Designing a minibinder against Kitasatospora polynucleotide kinase

The binder covers a surface of Kitasatospora polynucleotide kinase formed by helices from both ends of the target chain and neighboring loops. Leucines, alanines and a tryptophan offer nonpolar contact, arginines supply positive charge, and the loops expose backbone for hydrogen bonding. All structures and binding outcomes here are computed predictions, with nothing measured experimentally.

Target: MNTLLDRAVALAGADSPSARTICVDFDGVIHPEGPWNGGRLRRGPLPGAVQRLRALLDGGWCLAVVTARHSDFHEDVAIWLGEHLQRKVIVLRGAETAYWLEPGVVLVTNVKVGALVYLDDKAEEFTSWATALAGLPDSPDDLLRTGSPHGRLAAWRQRLAVRLRSPRFSRRR

Starting binder: EIDEVDDELMELLIMFAEDNYLYEFGAVAKNMTKKAQHEVFRYLYEEEPENRDKVVDFLRSIGDYKYLNSLMEGVQ

Each trial mutates the binder and is compared with the running best, initially the starting sequence.

1. Tryptophan goes in place of Tyr21, a loop residue that touches target Ser18, Gly114, Ala115, Tyr118 and Trp156 and hydrogen-bonds to Trp156 and the Ala115 backbone. Predicted binding is stronger, and this becomes the running best. The indole keeps the backbone bond and reaches Ala19, while giving up Tyr118 and the bond to Trp156. Its broader ring probably fills this site better.

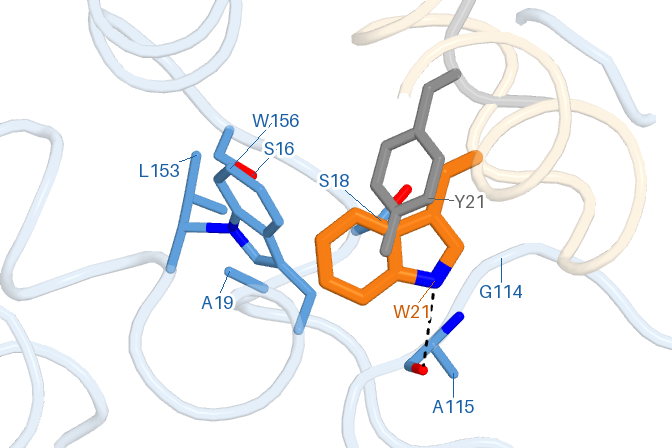
Tryptophan (new, orange) in place of Tyr21 (old, gray), with target residues including Ser18, Ala115 and Trp156 in blue. The close-ups each come from a single predicted structure, whose polar contacts are dashed; a bond that most other predictions lack is treated as absent in the text.

2. This trial puts methionine in place of Glu1, whose backbone hydrogen-bonds to target Arg7, and alanine in place of Gly26, a second-helix residue with no steady target contact. Computed binding goes down sharply. The Arg7 bond survives and Ala26 makes no lasting contact, but binder Trp21 loses target Gly114 and binder Glu11 loses target Phe169. Neither mutation can be singled out.

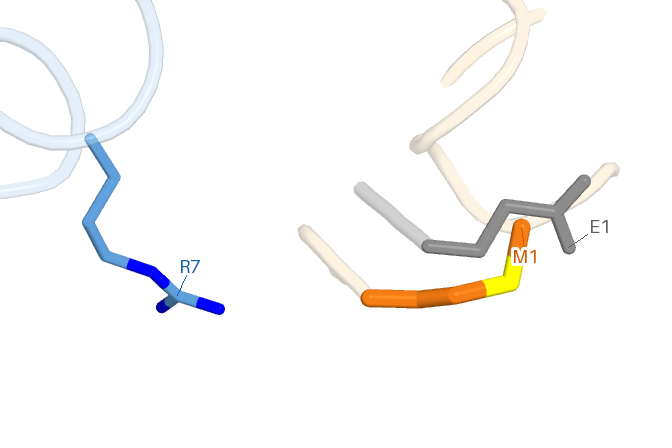
Methionine in place of Glu1, beside target Arg7.

3. Methionine in place of Glu1, next to target Arg7, is now paired with glutamate in place of Lys66, away from the interface in the fifth helix. The design ranks far worse. Both positions keep their contact patterns, while binder Asp7 loses its salt bridge to target Arg173 and binder Asn20 its backbone bond to target Gly114. The contacts do not reveal why.

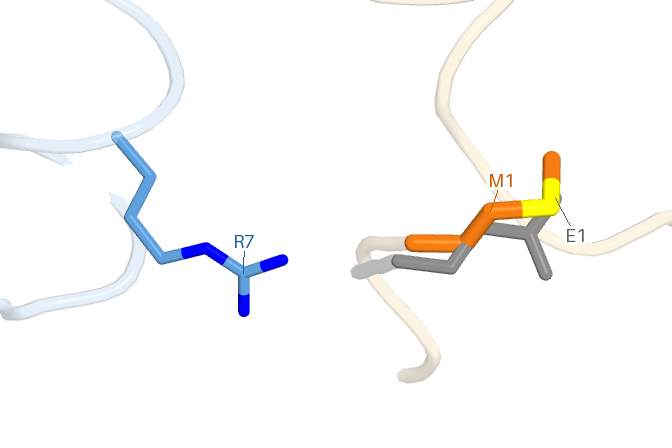
Methionine in place of Glu1 near target Arg7, with the old binder overlaid on the new pose.

4. Tyrosine goes in place of Ile2, which touches target Arg7 and Ala8, and glutamate in place of Met15, which lies in the first helix against target Trp156, Arg159, Leu160 and Arg163. Predicted affinity decreases greatly, and the binder cannot be placed reliably. Burying a charge against tryptophan and leucine is plausibly costly, though Tyr2 may contribute too.

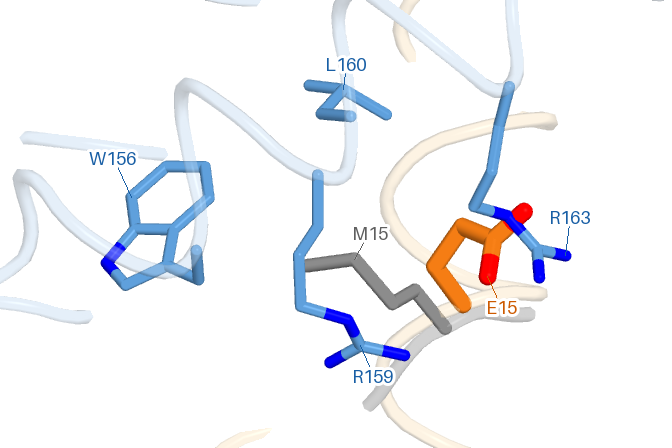
Glutamate in place of Met15, overlaid on the earlier pose with target Trp156, Arg159, Leu160 and Arg163.

5. The only mutation is aspartate in place of Glu18, a first-helix residue salt-bridged to target Arg163 and Arg168. Predicted binding is much weaker, with no trustworthy arrangement of the complex. The charge is unchanged, so reach may matter: aspartate is one methylene shorter. It also suits helices less well.

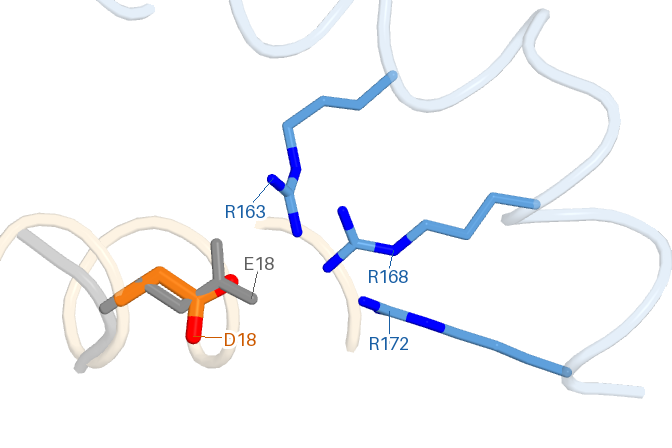
Aspartate in place of Glu18, overlaid on the earlier pose with target Arg163, Arg168 and Arg172.

6. Next come leucine in place of Ala17 in the first helix and serine in place of Val56 in the fourth, neither in steady contact with the target. The design ranks better, and both mutations are carried forward. The new side chains also stay off the interface. Binder Asp7 trades target Arg173 for Pro167 and Ser170, and binder Met10 takes over target Phe169 from binder Glu11. The benefit is presumably indirect and cannot be assigned to either mutation.

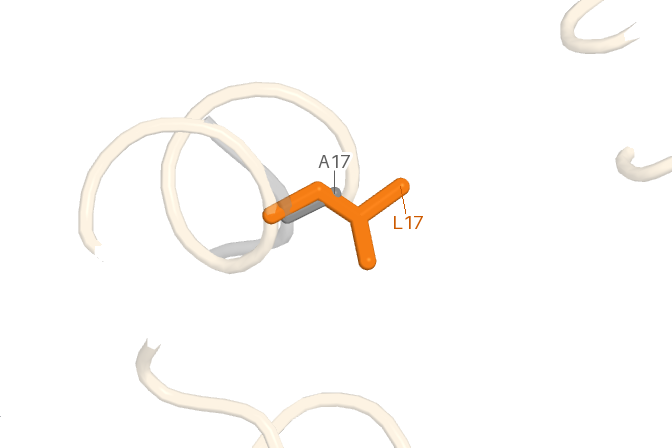
Leucine in place of Ala17, with no target residue close enough to draw.

7. Methionine in place of Glu1, the backbone partner of target Arg7, is tried alone. Computed binding goes down. That bond remains, but binder Leu22 and Tyr23 lose side-chain contact with target Tyr99. Removing a negative charge near an arginine may hurt, although the contacts show no salt bridge to confirm this.

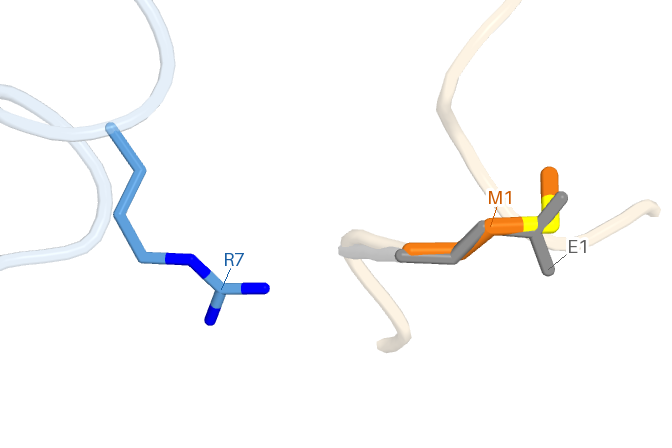
Methionine in place of Glu1, shown with target Arg7.

8. Methionine goes in place of Leu12, nestled against target Leu5, Ala8, Trp156 and Leu160, and alanine in place of Glu48, a loop residue salt-bridged to target Arg168. Predicted affinity decreases steeply. Met12 no longer reaches Trp156, Ala48 only grazes Arg168, and binder Tyr23 loses its bonds to the backbone of target Trp100 and Leu101. The missing salt bridge and altered nonpolar fit could both matter.

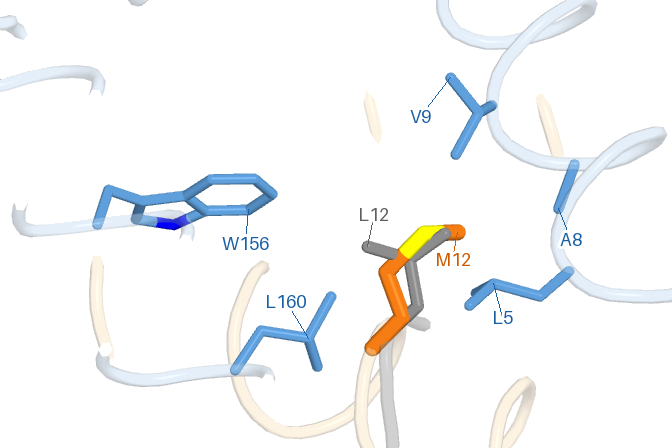
Methionine in place of Leu12, among target Leu5, Ala8, Val9, Trp156 and Leu160.

9. Threonine is tried in place of Asn20, a loop residue that hydrogen-bonds to the backbone of target Lys112 and, through its own backbone, to Gly114. The variant ranks far worse, and its position on the target is uncertain. Shorter, branched threonine probably cannot reproduce the amide's bond or the loop shape that asparagine allows.

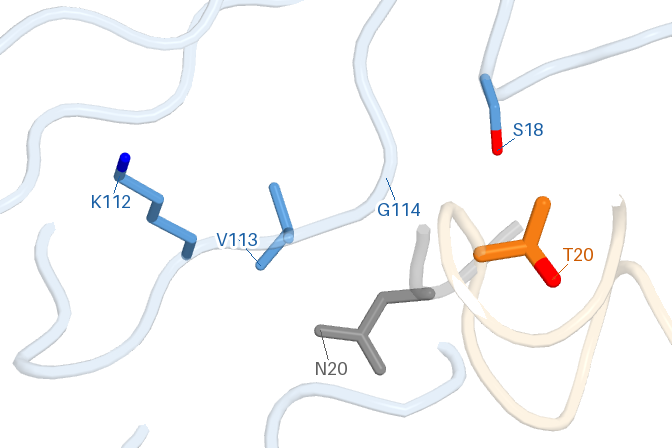
Threonine in place of Asn20, overlaid on the earlier pose with target Lys112, Val113 and Gly114.

10. Methionine in place of Glu1, by target Arg7, comes with tyrosine in place of Trp21, which touches target Ser18, Ala19, Gly114 and Ala115. Predicted binding is much weaker. Tyr21 touches Trp156 but loses Ala19 and Ala115, including the backbone hydrogen bond. Met1 alone costs less on this same design, which suggests that the smaller ring adds to the loss.

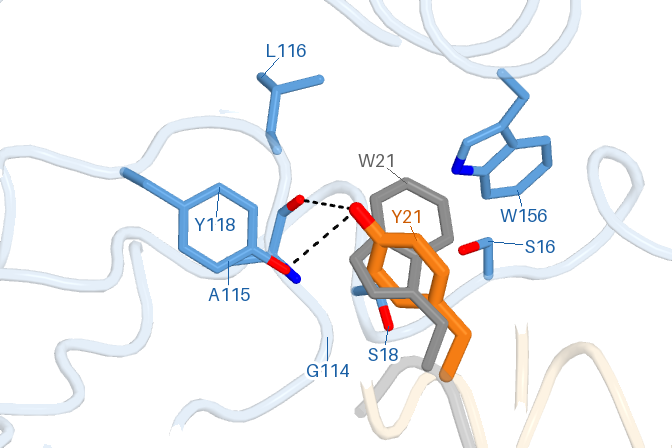
Tyrosine in place of Trp21, near target Ser18, Gly114, Ala115 and Trp156.

11. Tyrosine goes in place of Glu24, a second-helix residue that touches target Ala12 and hydrogen-bonds to Ser16 and Ser18. With it comes glycine in place of Glu39, salt-bridged from the third helix to target Arg173. Computed binding goes down heavily, leaving no dependable model of the complex. A bulky ring is unlikely to replace a carboxylate between serines, while glycine removes a charge pair and may loosen its helix.

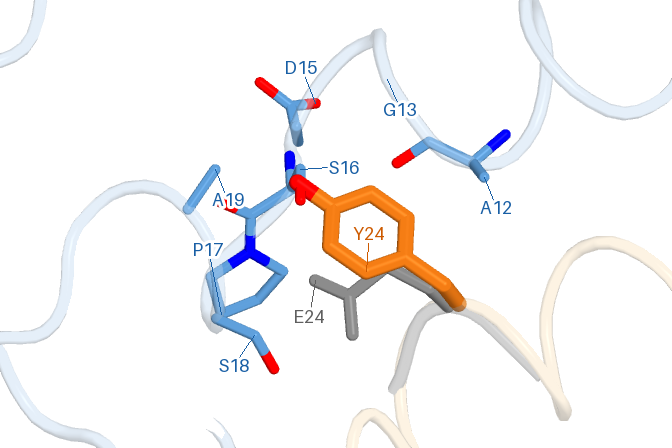
Tyrosine in place of Glu24, overlaid on the earlier pose with target Ala12, Ser16 and Ser18.

12. This trial has alanine in place of Gly26 and alanine in place of Asp57, helix positions without steady target contacts. Predicted affinity increases, and both join the running best. Ala26 now rests against target Tyr99, and Ala57 brushes Ala98 and Tyr99. Binder Ser61 also meets Tyr99, and binder Leu22 gains a backbone bond to it. Small nonpolar side chains may let this ring settle closer, but Ala26 makes no such contact in trial 2, so the credit stays with the pair.

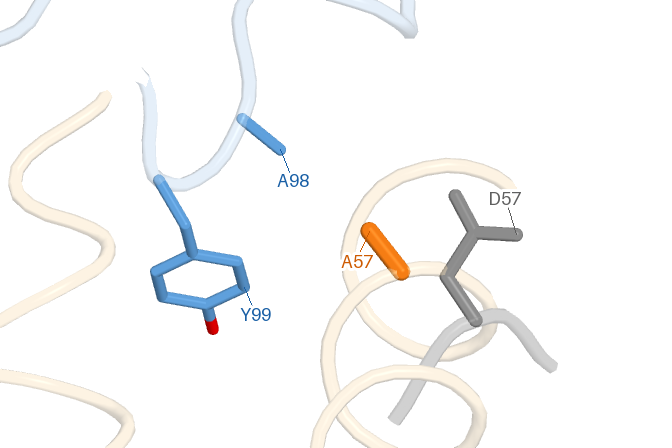
Alanine in place of Asp57, beside target Ala98 and Tyr99.

13. Alanine goes in place of Glu11, which salt-bridges target Arg163, touches Leu164 and hydrogen-bonds to the Arg168 backbone. Leucine goes in place of Glu24, the partner of target Ser16 and Ser18. The design ranks far worse, with no convincing docked structure. Neither replacement can make side-chain hydrogen bonds, a likely cause, though their shares are unknown.

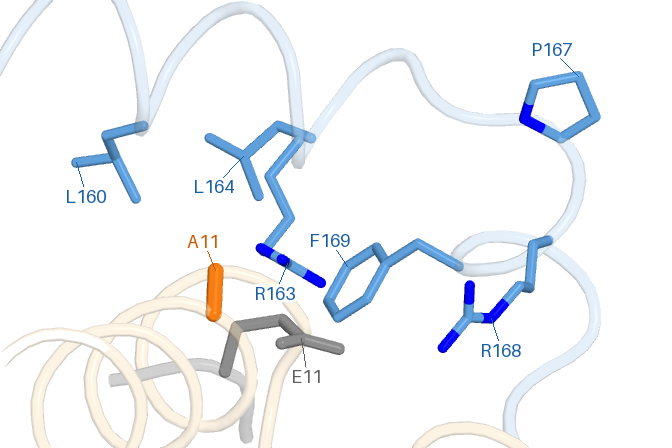
Alanine in place of Glu11, near target Arg163, Leu164 and Arg168.

14. The mutations are tryptophan in place of Glu8, which touches target Leu5 and Leu164 from the first helix, and threonine in place of Trp21, which spans target Ser18, Ala19, Gly114, Ala115 and Trp156. Predicted binding is far weaker. Trp8 adds contact with target Leu160 and Ala161, but Thr21 retains only Gly114. Emptying the indole's site plausibly outweighs any gain, although Trp8 is not tested alone.

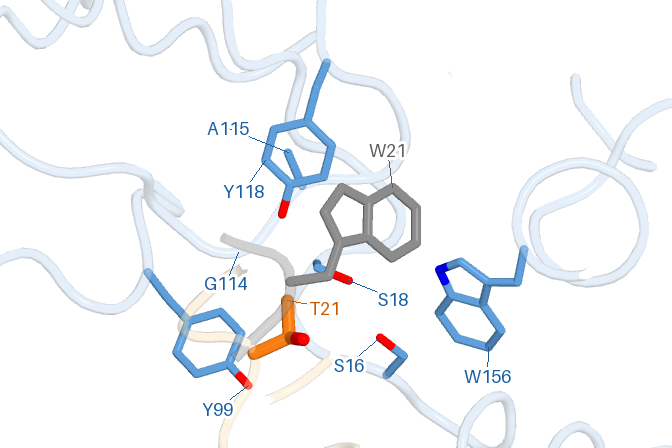
Threonine in place of Trp21, with target Ser18, Gly114, Ala115 and Trp156.

15. Glutamine goes in place of Trp21, in that same site, and asparagine in place of Glu47, a third-helix residue salt-bridged to target Arg172. Predicted affinity decreases sharply, and the binding geometry is unresolved. Losing the aromatic surface fits the other results at position 21, but the missing charge may also count.

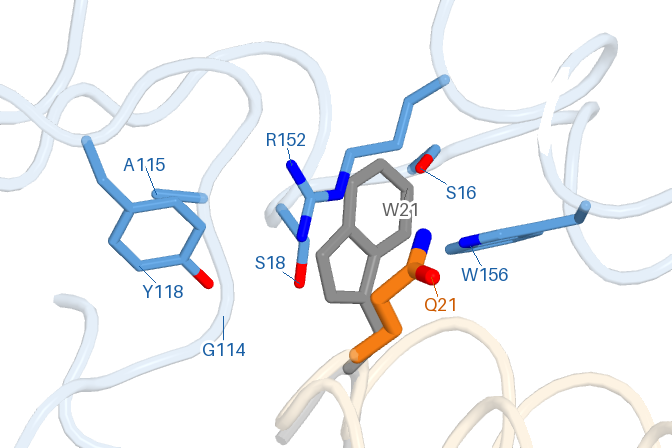
Glutamine in place of Trp21, overlaid on the earlier pose with target Ser18, Ala115 and Trp156.

The best design overall comes from trial 12 and carries Leu17, Trp21, Ala26, Ser56 and Ala57. It ranks far better than the start, and its interface is predicted with confidence.

Final binder: EIDEVDDELMELLIMFLEDNWLYEFAAVAKNMTKKAQHEVFRYLYEEEPENRDKVSAFLRSIGDYKYLNSLMEGVQ

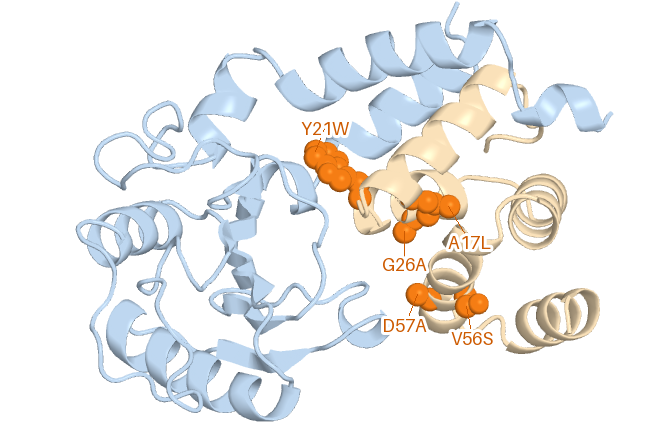
The final complex, with the target pale blue, the binder pale orange and side chains that differ from the start as orange spheres.

The predictions favor tryptophan at binder position 21, beside target Ser18, Ala115 and Trp156. They also favor full-length glutamate at 18, facing target Arg163 and Arg168, and asparagine at 20 for the target's loop backbone. Glutamate at 1 is preferred to methionine.

Evidence from paired mutations is less specific. It supports nonpolar Leu12 and Met15 on the binder's first helix, Glu24 against the target's serines, and glutamates at 11, 39, 47 and 48 facing its arginines. Binder Ala26 and Ala57 are favored together near target Tyr99, as are Leu17 and Ser56 away from the interface. The modelled results argue against shrinking the ring at 21, burying charge at 15, and shortening or removing the acidic side chains that meet the target's arginines and serines.